# Edits to a nanobody against archaeal dCTP deaminase

A phenylalanine on a loop of the target, an archaeal dCTP deaminase, lay at the centre of the modelled site, ringed by framework and CDR side chains of the starting nanobody.

Target sequence: MLSDAEIRSLVTKGKLIVSNYREEQLTPNGYDLTAGMIRVPGENGSDGNIPARSFFLVSTLERLDMPSGIAGQIWLKSSFCRKGIIGSFGLVDSGFRGELTLALYNAADTAITIFTGRSIAQITFIRMSSEPAQTYEQRSGNYQNQTGVTTEPARR

Starting nanobody sequence: QVQLQESGGGSVQAGGSLKLSCAASGRTISDMYLGWFRQAPGQDREFVATITRKGRTTYADSVKGRFTISRDNAKNTGYLQMNSLKPEDTAVYYCAAEVVDPNYDYYSDVYWGQGTQVTVSS

In silico complex, binder last:
């Protein structure tokens, strides 16, 4: 797991977090990601009001550029967990580039407002035991270079 | 516990400016994230701007470059400077706040003000 010093070193070299990086969002072992665009499927608004018992998507403001041999894990901040928000997060693959889309569910029986600009999740970065044999783009690439809330993969 | 009171709304011609204020009571805003939201009649409430405890700002695309959110912890007040106003900015504007303790990853439910009307005539 990369420390704050290792994360900063890579960011300074133009890797890991390449857009909207803020030093104060480093944690000892990760980085706090910022809620950007929020979408409740079927609604056009972006007010951050999430109805009770509703699925929603959040993009991050940060753009990632994952070096080969580094993967990421995403952890919902406990303050959201305590409000009844449940996250379903995939791994951030080695070689991924783009903004993240986080899938979440408001399990509470009341609506919850989420401020754009709030820290929503922490990412941790993990060195792989070896370099991948094929890049993310060679294997999948479905969400490469995504921006904002992405609900469908790019066509191959 | 926290009460928010907006002021500074009114009527203005397109191209004009207004400055909204959000006075907080019951607690210091130094512990709060502040936000502005707006709602036109028959529309969903929409995000306008937020500012963190340390002053990081985020804006809706529709207002970037025209609106500026700020805070004055000494006066316990948040602000929204609105420049180059357009008729589509006509709405009730709501101040919102969360009490935050980042050392414990804590934040409160959102507190809402009562709203202030902004009307922009063409």

All structures and outcomes were computed predictions, and nothing was measured in the laboratory. Residues were numbered sequentially along each chain, not by an antibody scheme. Each design was made by editing the parent, the best nanobody so far, which was replaced only where stated.

Design 1. Thr50Tyr changed a CDR2 residue that rested against the target's central Phe115 and hydrogen-bonded to the backbone of target Thr116. Predicted binding was weaker. The complex could not be modelled with confidence, perhaps because the ring was too large for this space and could not reproduce the short side chain's hydrogen bond.

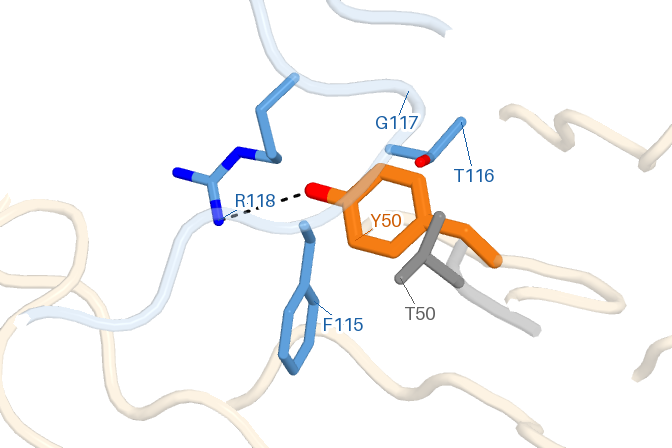
Thr50Tyr, with the old side chain in gray, the new one in orange, and target Phe115, Thr116, Gly117 and Arg118 in blue. The close-ups each come from a single predicted structure, whose polar contacts are dashed; some don't hold up in repeat predictions, and the text doesn't count them.

Design 2. Tyr33Asp and Leu34Val were combined in CDR1, where Tyr33 lay against target Phe115 and Arg118 and Leu34 only grazed Phe115. Predicted binding was essentially unchanged. Both new residues merely brushed Phe115. Hydrogen bonds gained elsewhere, to target Gly45 and Arg22, may have offset the loss of the ring.

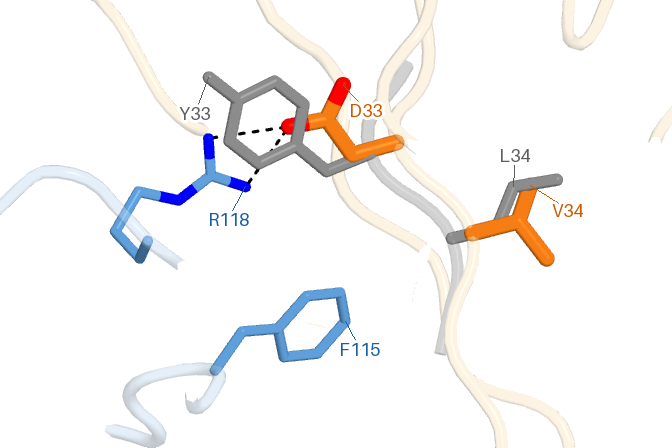
Tyr33Asp and Leu34Val beside target Phe115 and Arg118.

Design 3. Thr58Ser removed a methyl group from a CDR2 residue in contact with target Thr116. The design underperformed in silico. No reliable pose emerged, but the result suggested that nonpolar bulk mattered here.

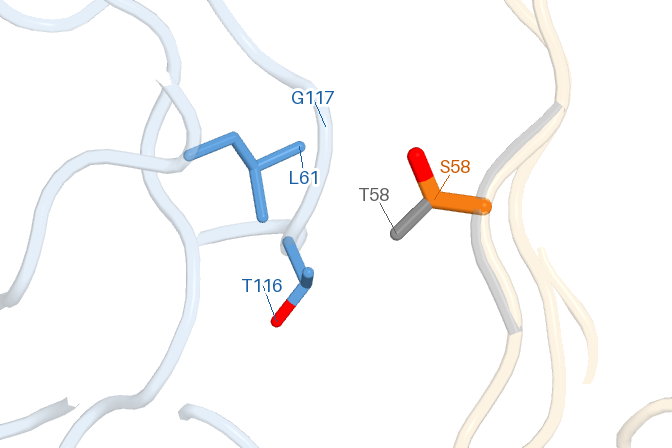
Thr58Ser, laid onto the parent's pose, near target Leu61, Thr116 and Gly117.

Design 4. Tyr33Glu replaced the ring beside target Phe115 and Arg118, while Asp105Gly altered a CDR3 residue that touched target Lys77 and hydrogen-bonded to Ser78, Ser79 and, through its backbone, Arg82. Together the edits were expected to reduce affinity. The binder's placement became uncertain. Loss of the aspartate's hydrogen bonds was a plausible cause, although neither edit was tested alone.

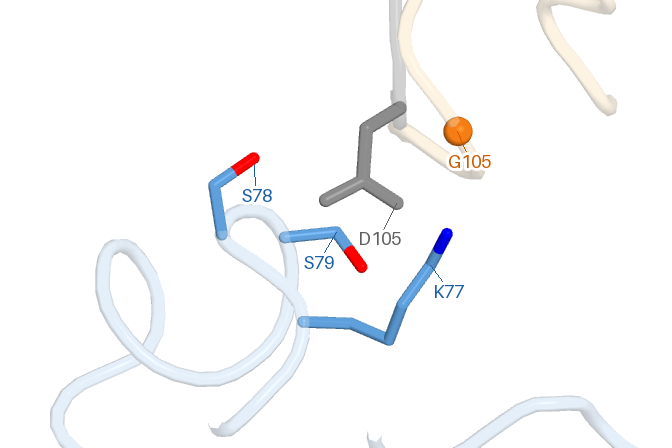
Asp105Gly with target Lys77, Ser78 and Ser79.

Design 5. Tyr107Glu put an acid in place of a CDR3 ring that leaned on target Ser79 and Arg118. The design roughly matched the parent in silico. Glu107 found no lasting partner, and binder Asp105 lost its hydrogen bonds to the target backbone. The contacts did not explain why these losses were tolerated.

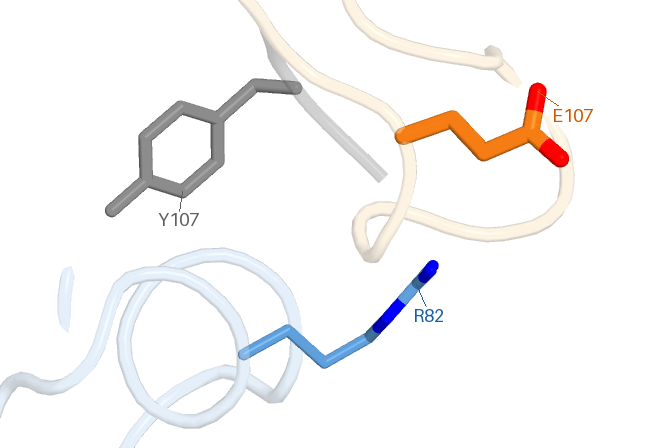
Tyr107Glu near target Arg82, with the parent laid onto the new pose.

Design 6. Glu98Tyr exchanged a CDR3 acid, salt-bridged to target Arg118, for an aromatic residue. The modelled interface deteriorated. With no dependable pose to inspect, it could only be inferred that this parent relied on the charge pair or had no room for the ring.

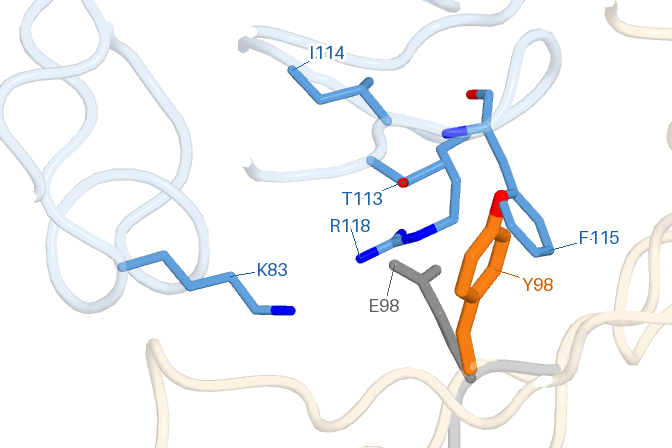
Glu98Tyr, laid onto the parent's pose, among target Lys83, Thr113, Ile114, Phe115 and Arg118.

Design 7. Asp105Lys reversed the charge of the CDR3 residue that engaged target Lys77, Ser78, Ser79 and Arg82. Weaker binding was predicted, and the binder could not be placed confidently. A lysine probably suited neither the basic neighbours nor the start of the target helix, where exposed backbone amides tend to favor an acid.

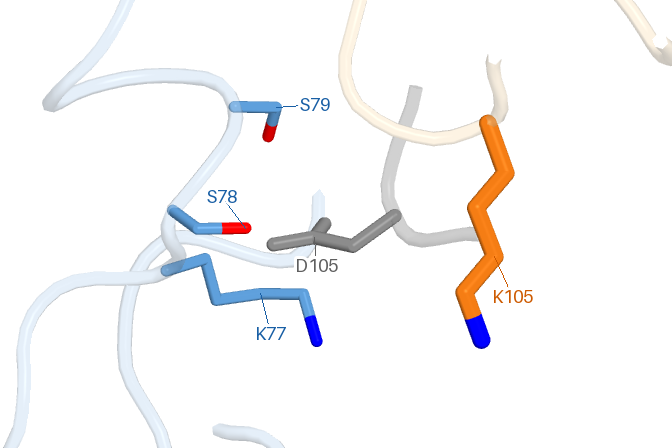
Asp105Lys, laid onto the parent's pose, beside target Lys77, Ser78 and Ser79.

Design 8. Arg56Phe in CDR2 accompanied Tyr104Asp in CDR3. Arg56 had hydrogen-bonded to target Gln25 and Thr34 while pressing against the like-charged Arg22, and Tyr104 had scarcely reached target Arg82. The design far outperformed the parent in silico and replaced it. Phe56 lay against target Arg22 and Leu61. Asp104 touched target Lys77, hydrogen-bonded to Ser78 and Ser79 and formed a salt bridge with Arg118, taking over part of the role of binder Asp105. Relief of repulsion, nonpolar packing and a well-placed acid could all have contributed, and this design did not separate them.

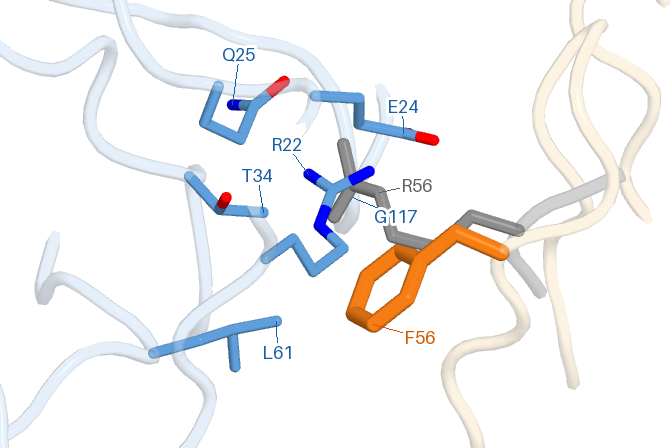
Arg56Phe among target Arg22, Glu24, Gln25, Thr34 and Leu61.

Design 9. Phe56Gln substituted an amide for the ring lying on target Arg22 and Leu61. The edit was expected to reduce affinity. Gln56 hydrogen-bonded to target Arg22 and touched Glu24 but gave up Leu61. Since glutamine is also neutral, the ring's packing appeared to offer something beyond the absence of charge.

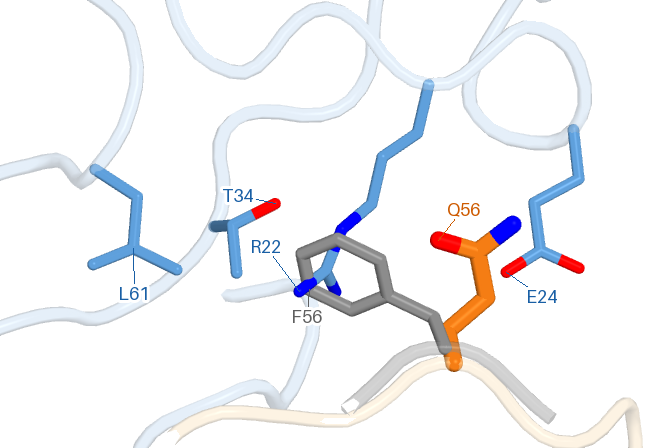
Phe56Gln with target Arg22, Glu24, Thr34 and Leu61.

Design 10. Thr58Val swapped a hydroxyl for a methyl in a CDR2 residue that by now touched both Leu61 and Thr116 of the target. Predicted binding was stronger, and this design became the parent. Val58 kept the same neighbours, although CDR3 lost a hydrogen bond and a salt bridge. As with the serine in design 3, the result suggested that this patch preferred a branched, more hydrophobic side chain.

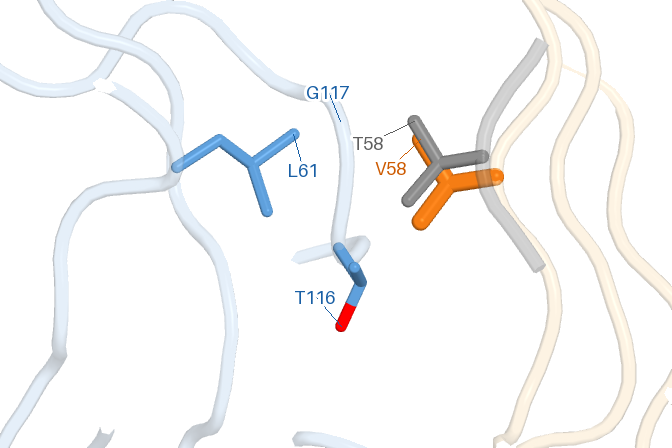
Thr58Val beside target Leu61, Thr116 and Gly117.

Design 11. Phe56Arg was paired with Tyr107Gly. Phe56 had covered target Arg22 and Leu61, while Tyr107 had nestled among target Ser79, Phe80, Lys83 and Ile112 and hydrogen-bonded to the Thr113 backbone. The pair underperformed the parent in silico. Arg56 made hydrogen bonds and a salt bridge to target Glu62, but again sat beside Arg22. Gly107 offered only a backbone hydrogen bond to target Lys83, and binder Asp104 lost contact with target Lys77. Removal of either ring might have been responsible.

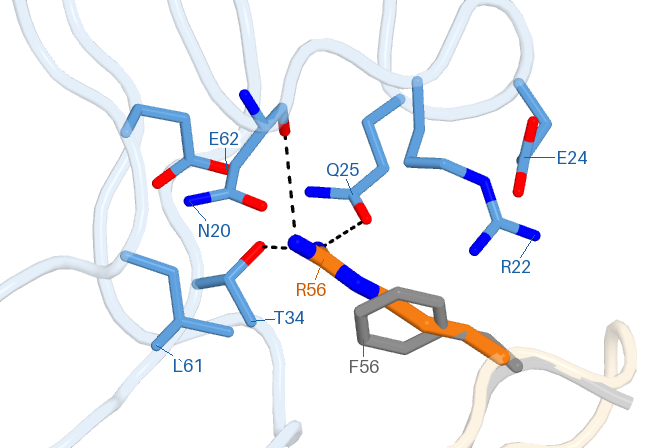
Phe56Arg among target Asn20, Arg22, Gln25, Thr34, Leu61 and Glu62.

Design 12. Tyr107Phe took the hydroxyl from the CDR3 residue that lay against the target helix and bonded to the backbone of target Thr113. Little change in affinity was predicted. Phe107 lost that bond but kept the ring's packing partners and also reached target Arg118, so the hydroxyl seemed dispensable.

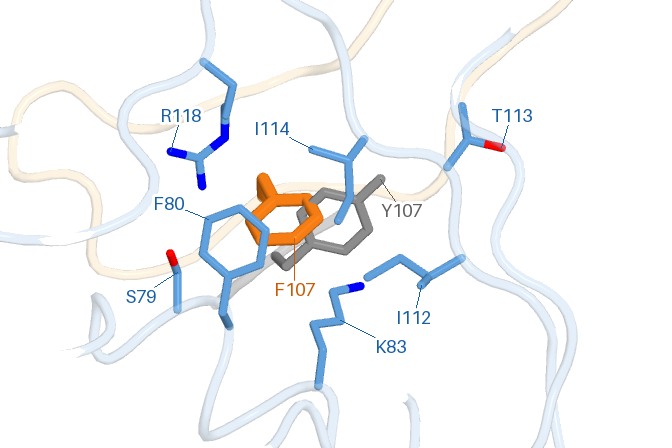
Tyr107Phe with target Ser79, Phe80, Lys83, Ile112, Thr113 and Arg118.

Design 13. Phe56Arg, this time alone, replaced the ring against target Arg22 and Leu61. Predicted binding was far weaker. Arg56 regained hydrogen bonds to target Gln25 and Thr34 but left Leu61 and brought its charge close to Arg22, while binder Asp104 lost its salt bridge to target Lys77. This isolated the value of Phe56, which probably lay in packing without repulsion. The contacts did not clearly explain why design 11, which also lacked Tyr107, suffered less.

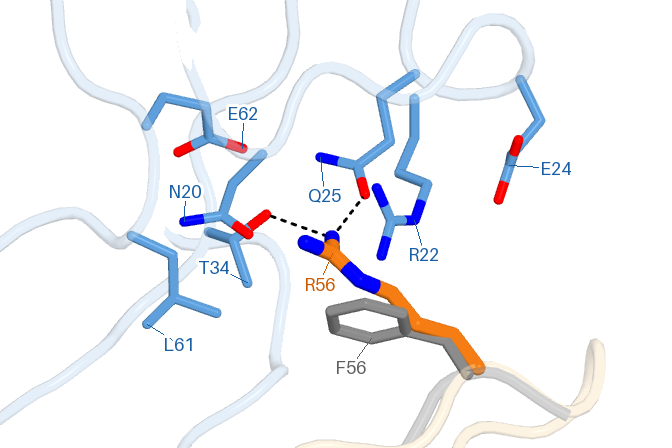
Phe56Arg as a single edit, near target Arg22, Gln25, Thr34 and Leu61.

Design 14. Tyr33Met placed a flexible, nonpolar chain where the CDR1 ring met target Phe115 and Arg118. The modelled interface improved, and the edit was carried into a new parent. Met33 preserved both contacts and added target Gly117, possibly because it could follow the loop more closely than a rigid ring.

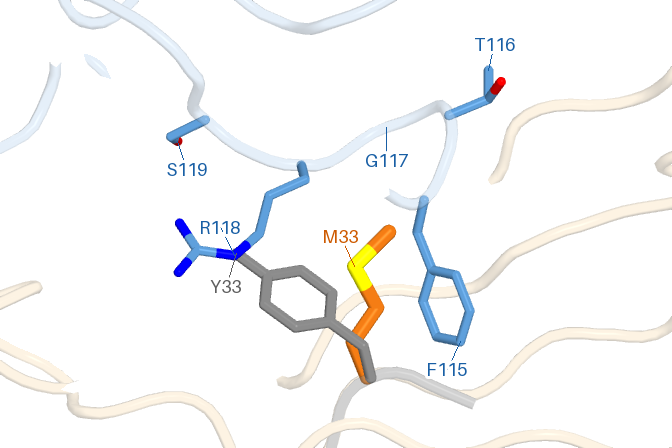
Tyr33Met alongside target Phe115, Thr116, Gly117, Arg118 and Ser119.

Design 15. Glu98Tyr was made in the new parent, where the acid touched target Phe115 and paired with Arg118. The design performed about as well as the parent in silico. Tyr98 lay against both residues and hydrogen-bonded to Arg118. The contrast with design 6 suggested that the intervening edits had made the salt bridge less important, perhaps because binder Asp104 also paired with Arg118.

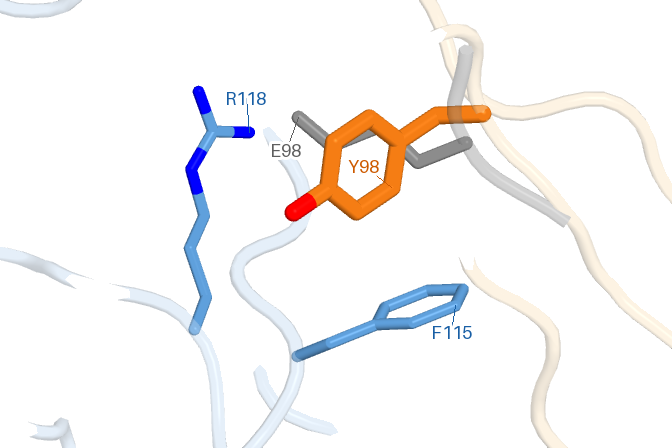
Glu98Tyr beside target Phe115 and Arg118.

Design 16. Met33Gln and Glu98Ile changed residues that both touched target Phe115, with Met33 also contacting Gly117 and Arg118 and Glu98 salt-bridging to Arg118. The combination was expected to reduce affinity. Both new residues still met Phe115, and Ile98 touched Arg118 without pairing its charge. Gln33 hydrogen-bonded to the backbone of target Thr116, while binder Thr50 lost its own bond there and its contact with Phe115. Displacement of Thr50 or loss of the salt bridge could have been the cause, but neither edit was isolated.

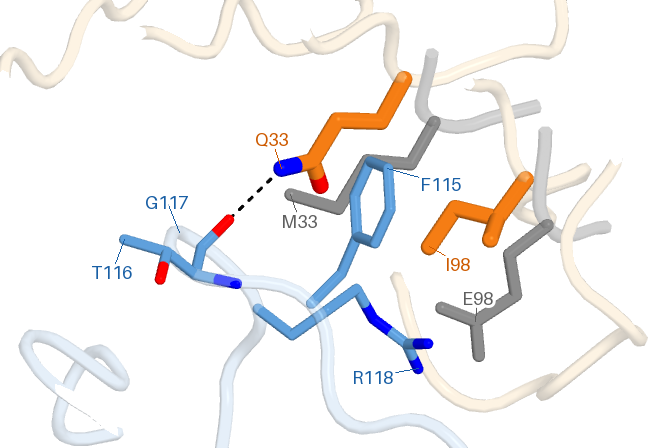
Met33Gln and Glu98Ile with target Phe115, Thr116, Gly117 and Arg118.

Design 14 was the best overall, carrying Tyr33Met, Arg56Phe, Thr58Val and Tyr104Asp. It far outperformed the starting nanobody in silico, and its interface was predicted with confidence.

Final nanobody sequence: QVQLQESGGGSVQAGGSLKLSCAASGRTISDMMLGWFRQAPGQDREFVATITRKGFTVYADSVKGRFTISRDNAKNTGYLQMNSLKPEDTAVYYCAAEVVDPNDDYYSDVYWGQGTQVTVSS

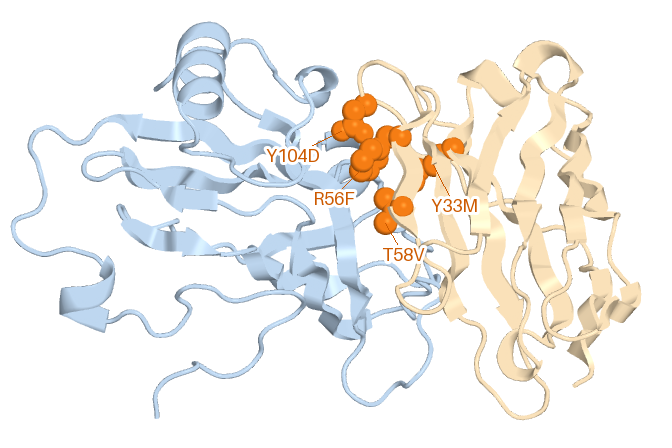
The final complex, with the target in pale blue, the binder in pale orange and side chains that differ from the start as orange spheres.

The predictions favored a binder that enclosed target Phe115 with largely nonpolar side chains, here Met33, Phe37, Ala96 and Val110, with a small Thr50 bonding to the adjacent target backbone. In CDR2 they favored an aromatic ring at position 56 against target Arg22 and Leu61, and valine at 58 against Leu61 and Thr116. Binder acids met the basic side of the site, with Asp104 pairing with target Lys77 and Arg118, Glu98 with Arg118 and Asp109 with Lys83, although Asp104 was never tested alone and Asp109 was never edited. Binder position 107 was comparatively tolerant, and 98 accepted tyrosine only in the later parent. The choices to avoid were arginine or glutamine at 56, despite their hydrogen bonds, and, as tested in the starting nanobody, a bulky ring at 50, serine at 58 and a positive charge at 105.